The starting design is a 76-residue minibinder that lays its first helix against a helical patch on the target and pairs its third strand with one of the target's strands. The target is an antibiotic biosynthesis monooxygenase from Actinomycetes, possibly just one domain of it.

Target sequence: MINVTATFSVREGQNEAFEQAVAAARPHMLADEGCLRYDLQRVGRSTSDYVLLETYDSAEAIRRHGELEAFAALNREVEDLLAAEPVITVLKPVGEQVS

Starting design: GLSMKEKKYRVFATAVDKDGNTISVDAIIYSTDSLYVLTAEAMEADDSPMNVELKKLGLDKEDWDITIFTIKEIKD

This is the structural model for those sequences.
């Protein structure tokens, strides 16, 4: 199990468009059995900041995700909505019963 | 769009061994690959910045767990 966070800063006025774009992409991302979670979160009361919570069963699944046409399409759709380049962070669960 | 140009990335990684010793790497890399492909390769490839540092230090990567790995494209 490999957890990934993608941190986004969204341009003023673009929140709904960004949220809708990620929501529309989500079923395509989850169609890969190795993509176990793809859940957009807003950071507290922030008007611009989001964290996308992702879980993959392997590094191979992360590679397949990066090669999806649906991922390329999402990137094209949101690139003008973002105020900054996204930050990708990889995390491993700690403990036997933690995912 | 897909770009054939190299992009500049900052990679920061920290690893820990069983005794709690830590190693950190903060590197600039250039690649035509996307963030997620680079992320997957960093976890698996011998030439990731952390794995290069471990090899340079004469350490076995099997004894180290990456506890933090971040990657961001830098536009200058």
């Amino acid at each position: 199990m490999i957890n990934v966070t993608a941190t986004f800063s969204v341009r003023e006025g673009q929140n709904e468009a960004f949220e809708q774009a990620v929501a529309a992409a989500r079923p395509h991302m989850l169609a890969d059995e190795g993509c176990l979670r793809y859940d957009l979160q807003r950071v507290g009361r922030s008007t611009s900041d989001y964290v996308l919570l992702e879980t993959y069963d392997s590094a191979e699944a992360i590679r397949r995700h990066g090669e999806l046409e649906a991922f390329a399409a999402l990137n094209r759709e949101v690139e003008d909505l973002l105020a900054a380049e996204p930050v990708i962070t990889v995390l491993k669960p700690v403990g036997e019963q933690v995912s | 769009g897909l770009s054939m140009k190299e992009k500049k990335y900052r990679v920061f990684a920290t690893a820990v061994d069983k005794d709690g010793n830590t190693i950190s790497v903060d590197a600039i890399i250039y690649s035509t690959d996307s963030l997620y492909v680079l992320t997957a390769e960093a976890m698996e490839a011998d030439d990731s910045p952390m794995n290069v540092e471990l090899k340079k230090l004469g350490l076995d990567k099997e004894d180290w767990d990456i506890t933090i790995f971040t990657i961001k494209e830098i536009k200058d």

From the binder's helix, Y36 reaches in among target residues I62, H65, F71 and I88 and hydrogen bonds to E54. Along the binder's strand, F69 and I71 make backbone hydrogen bonds to target V90 and I88. All structures here are computed, and each change in binding is a prediction model's judgement of the interface, not a measurement. Every step is compared with the working design, meaning the best one so far.

## Step 1: E44T

E44T is expected to make little difference, so the starting design stays. Binder E44 sits on the helix and rests against target A59, whereas the shorter threonine only grazes A59 and R63. Neither the glutamate's reach nor its charge seems to count for much here.

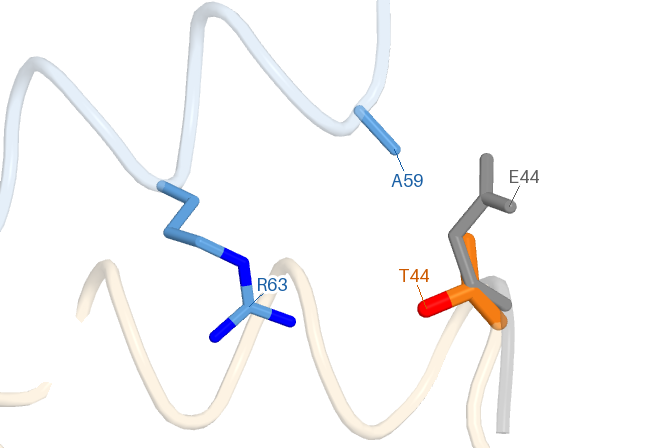
E44T beside target A59 and R63, with the old side chain in gray, the new one in orange and target residues in blue. In every panel, a dashed line is a polar contact in that particular model; the discussion ignores those that don't recur across predictions.

## Step 2: E41W/E44Y

The helix pair E41W/E44Y is expected to neither help nor hurt, and is not kept. Binder E41 gives up a salt bridge to target R63, and the tryptophan finds no lasting partner. Tyrosine at 44 leans on target A59 as the glutamate did. The salt bridge looks dispensable, though the two substitutions could be offsetting each other.

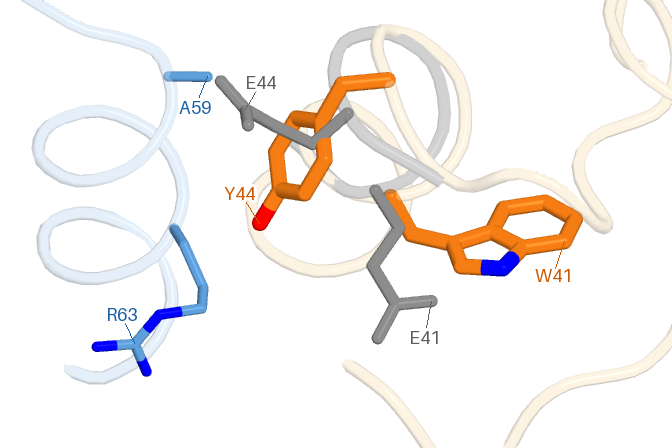
E41W/E44Y with target A59 and R63.

## Step 3: S34N

S34N is expected to help, and it enters the working design. In the loop just before the binder's helix, serine only brushes target G66. Asparagine hydrogen bonds to the G66 backbone and also lies against target F71. The likely reason for the gain is that the longer side chain brings its amide within reach of a backbone group that serine cannot use.

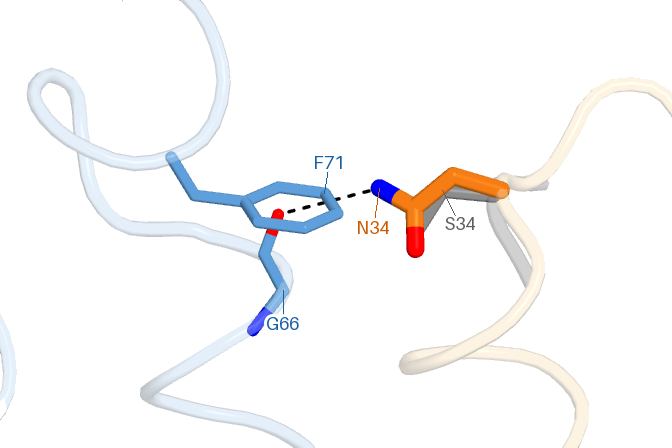
S34N with target G66 and F71.

## Step 4: Y36E/I71L

Together, Y36E/I71L are expected to hurt badly, and both are dropped. The binder can no longer be placed reliably on the target, so there are no new contacts to interpret.

Beforehand, binder Y36 fills a largely hydrophobic site and hydrogen bonds to target E54, while binder I71 pairs with and rests on target I88. Glutamate at 36 would remove the ring and bring a negative charge near E54. That makes it a likelier culprit than the conservative leucine, but this step cannot separate them.

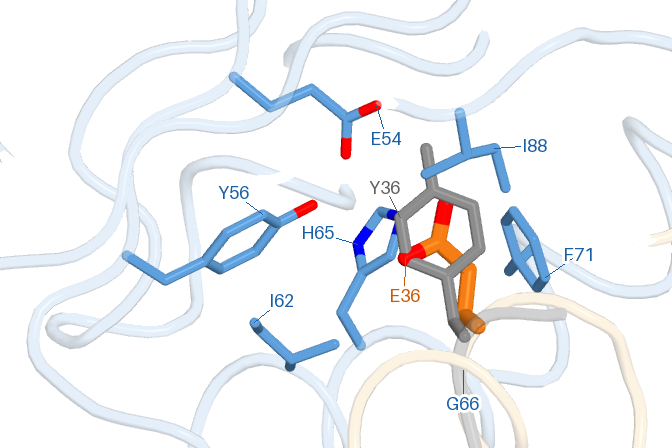
The Y36E site among target E54, Y56, I62, H65, G66, F71 and I88.

## Step 5: L35P/K72Y

L35P/K72Y is expected to help, so both substitutions carry forward. Proline keeps leucine's contact with target I88, and it sits at the start of the binder's helix, where its restricted backbone is usually well tolerated. On the strand, tyrosine takes over from lysine against target V87, offering an uncharged ring to a hydrophobic neighbour.

Elsewhere, binder T39 replaces M43 against target V90, and binder E73 comes to rest on target E85. The benefit may come from a small resettling of the interface, and neither substitution can take the credit alone.

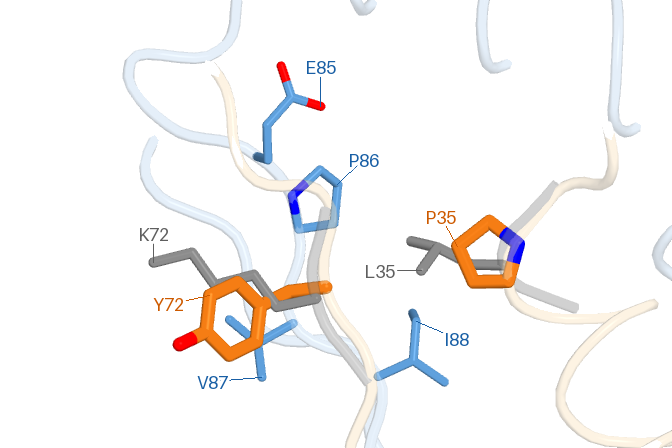
L35P/K72Y with target E85, P86, V87 and I88.

## Step 6: Y72V

No real change is expected from Y72V, and tyrosine stays. Valine still meets target V87, which suggests that a small, strand-friendly side chain covers this spot adequately. Binder Y36 picks up target Y56, while binder E44 and I71 lose their packing against A59 and I88 respectively, with no evident net effect.

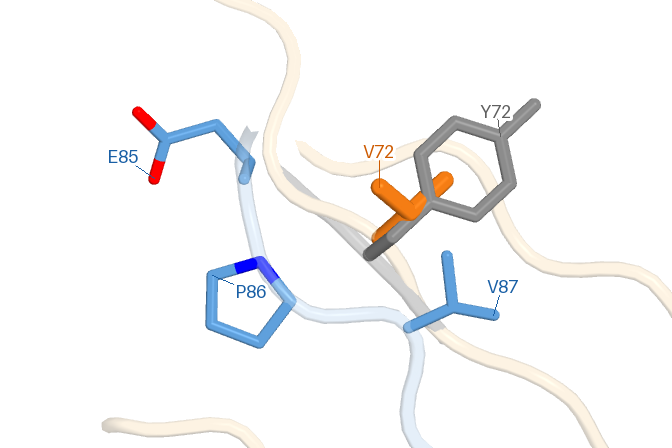
Y72V with target E85, P86 and V87.

## Step 7: E73R

Reversing a charge with E73R is expected to be neutral, and the working design is unchanged. Binder E73, at the end of the strand, lies against target E85 despite their like charges. Arginine keeps the contact and removes the repulsion, but forms no salt bridge. Water may screen these charges enough that the mismatch costs little.

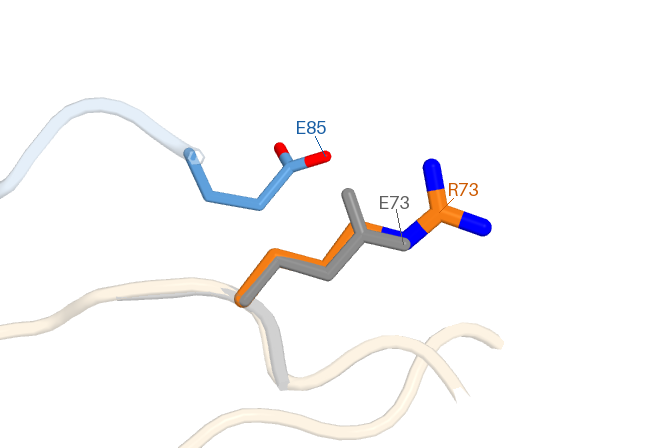
E73R next to target E85.

## Step 8: T39Y

T39Y is expected to help and joins the working design. Threonine at this binder helix position already touches target I62 and V90. Tyrosine keeps both and extends to A59, spanning the target's helix and strand.

Binder Y36 also gains target V4, while binder M43 leaves target I2 and A59, and binder E44 leaves A59 too. A plausible reading is that one large ring fills this space better than the threonine and its flexible neighbours do.

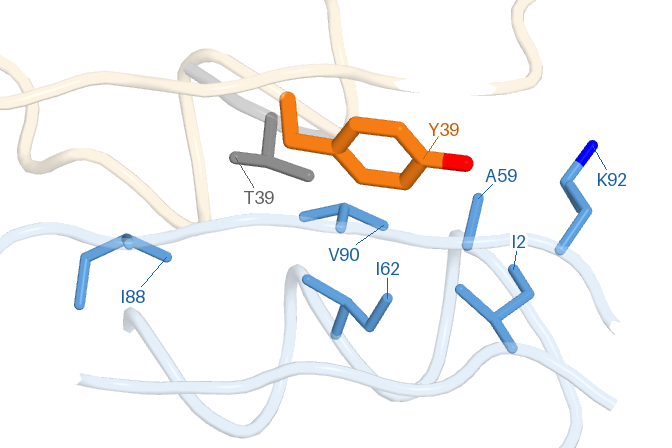
T39Y among target I2, A59, I62, I88, V90 and K92.

## Step 9: Y36V

On its own, Y36V is expected to hurt a great deal, so the tyrosine remains. Valine contacts I62, H65, G66 and F71 on the target's helical side, but no longer reaches V4, E54 or I88 in its strands. The hydrogen bond to E54 goes, and binder Y39 loses target A59.

Hydrophobicity alone is apparently not enough at 36. The site seems to need the ring's length, the hydroxyl at its tip, or both, which also fits the result of step 4.

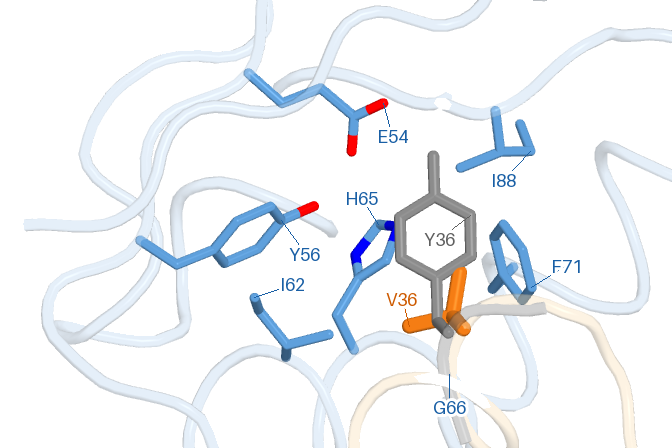
Y36V among target E54, Y56, I62, H65, G66, F71 and I88.

## Step 10: F69S

The strand substitution F69S is expected to hurt severely and is discarded. Serine preserves the backbone hydrogen bond to target V90 but loses the ring's packing against that residue. Along the same strand, binder I66 loses its backbone hydrogen bond to target K92, and binder I71 its packing against I88.

Backbone pairing therefore looks insufficient here. The phenylalanine probably shields the junction from water and helps hold the strand in place.

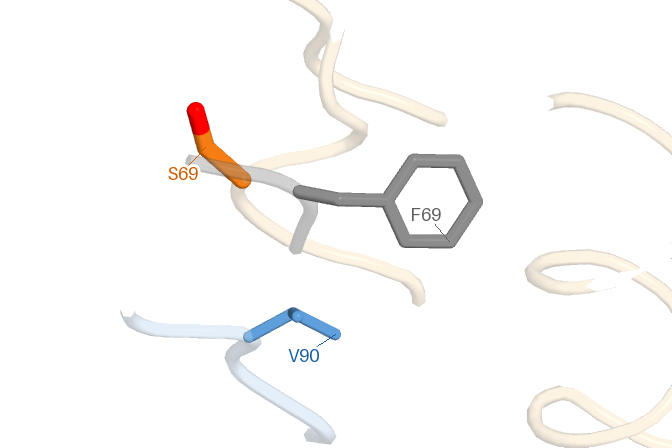
F69S opposite target V90.

## Step 11: T67Y

T67Y is expected to hurt, and threonine is retained. Either residue at this binder strand position makes only glancing contact with target V90, L91 and K92, so the contacts do not explain the loss. The larger ring gains no useful packing.

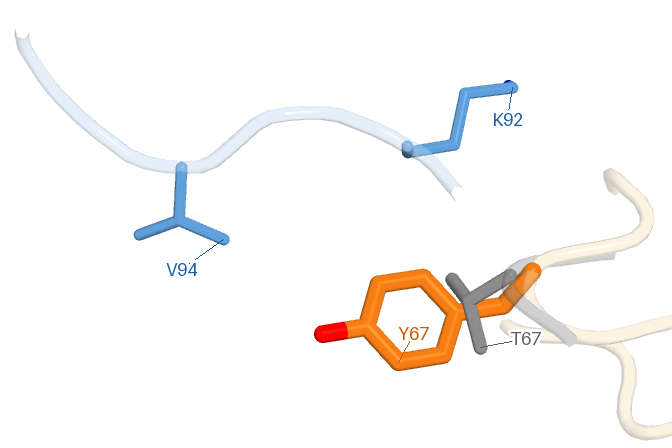
T67Y near target K92 and V94.

## Step 12: A40G

Removing a methyl group with A40G is expected to hurt, so alanine stays. Binder A40 sits against target R63, while glycine merely skims A59 and R63. Glycine is also a much poorer helix former, so the cost could reflect lost packing, a less stable binder helix, or both.

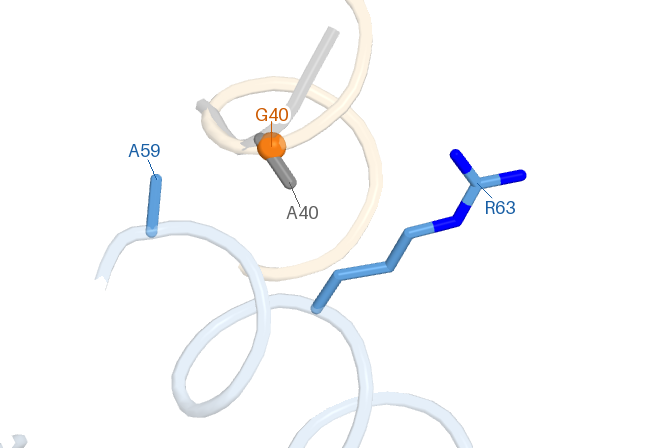
A40G facing target A59 and R63.

## Step 13: I66W

I66W is expected to hurt and is left out. The hydrogen bond from this binder strand position to target K92 survives, as it does not need the isoleucine side chain.

The differences lie farther away. Binder Y36 gains target Y56 and binder M43 gains A59, but binder I71 loses its packing on I88 and binder E44 approaches the like-charged target E60. The bulky tryptophan may shift how the binder sits, although the link is indirect.

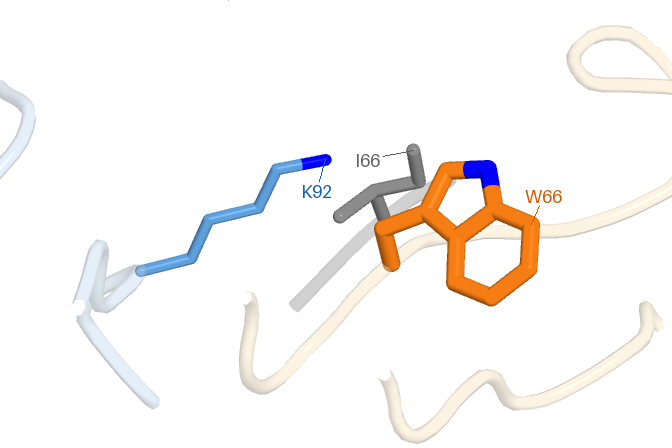
I66W beside target K92.

## Step 14: N34L/T67M

Combining N34L/T67M is expected to hurt sharply, and neither is kept. Leucine at binder 34 still touches target F71, but its side chain cannot hydrogen bond to the G66 backbone. Methionine at 67 stays as peripheral as threonine. Binder Y36 replaces V37 against G66, and binder I66 loses its bond to target K92.

Losing the asparagine's hydrogen bond is an attractive explanation given step 3. However, step 11 shows that position 67 is sensitive too, so both may contribute.

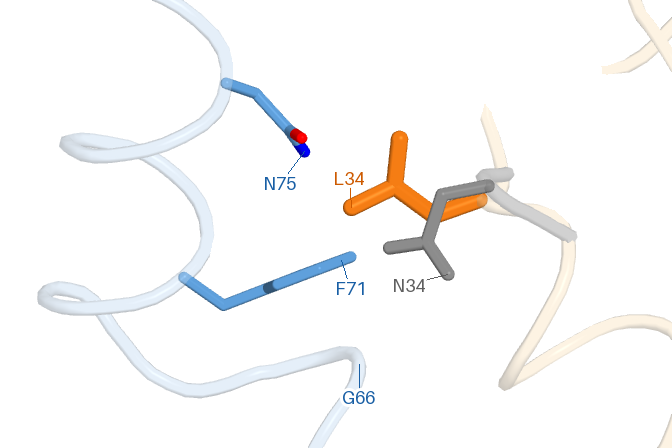
N34L with target G66, F71 and N75.

## Step 15: Y72F

Y72F is expected to leave binding about where it is, and the working design keeps tyrosine. Phenylalanine lies on target V87 in the same way, so the hydroxyl seems unnecessary, in line with the valine result. Binder I66 loses its hydrogen bond to target K92 without apparent cost, suggesting that this bond alone does not explain steps 10 and 14.

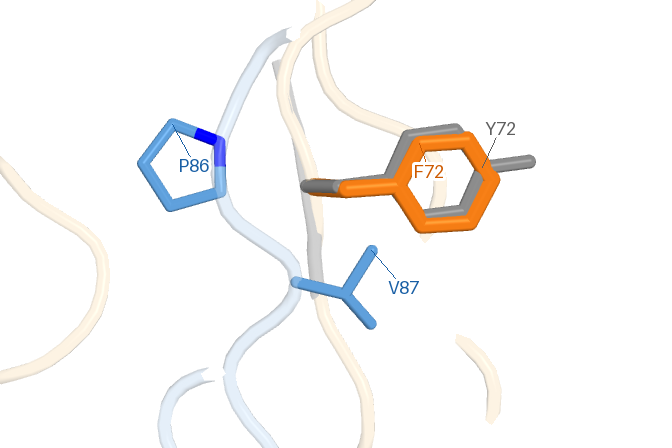
Y72F with target P86 and V87.

## Step 16: T70Y

With T70Y, the expected effect is about nil, so threonine stays. Binder T70 hydrogen bonds to target T89 across the paired strands, while tyrosine instead lies over V87 and T89. This looks like an even trade of a polar contact for packing.

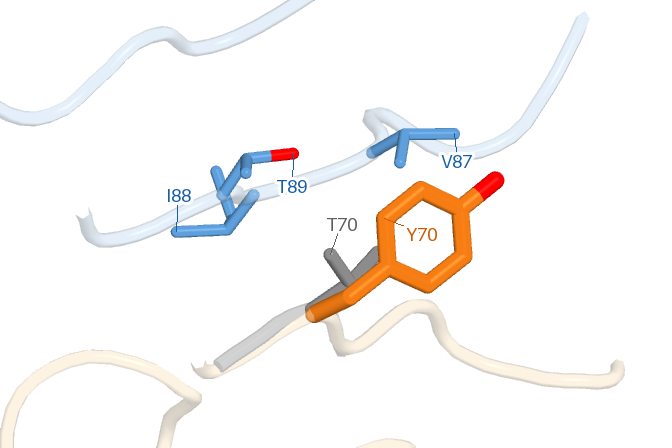
T70Y across from target V87, I88 and T89.

## The final design and what the target wants

The best design is the one from step 8, carrying S34N/L35P/T39Y/K72Y. It is predicted to bind far better than the start, and its interface is modelled with confidence.

Final design: GLSMKEKKYRVFATAVDKDGNTISVDAIIYSTDNPYVLYAEAMEADDSPMNVELKKLGLDKEDWDITIFTIYEIKD

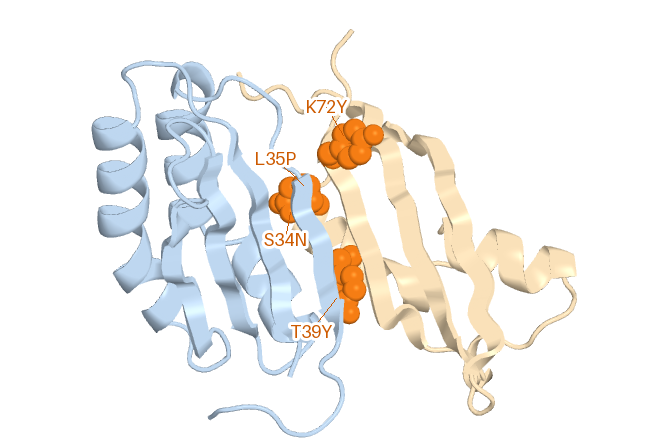
The whole final complex, with the target in pale blue, the binder in pale orange and side chains that differ from the start as orange spheres.

The predictions favor a binder anchored by aromatic residues on both its helix and its strand. Tyrosine at binder 36 reaches between the target's helical patch and its strands to hydrogen bond with E54. Phenylalanine at 69 covers target V90, alongside the backbone pairing of binder 69 and 71 with V90 and I88. Around these anchors, the preferred residues are asparagine at 34 for the target's G66 backbone, tyrosine at 39 to span A59, I62 and V90, and alanine over glycine at 40. Proline at 35 and tyrosine at 72 are favored as a pair, although valine or phenylalanine serves about as well at 72.

Binder positions 41, 44, 70 and 73 tolerate the substitutions tried, and neither more bulk nor a change of charge brings a predicted gain there. The predictions argue most strongly against shrinking the aromatics at 36 and 69. They also disfavor large rings at 66 and 67, and every tested variant that gives up the side-chain hydrogen bond at 34 or 36.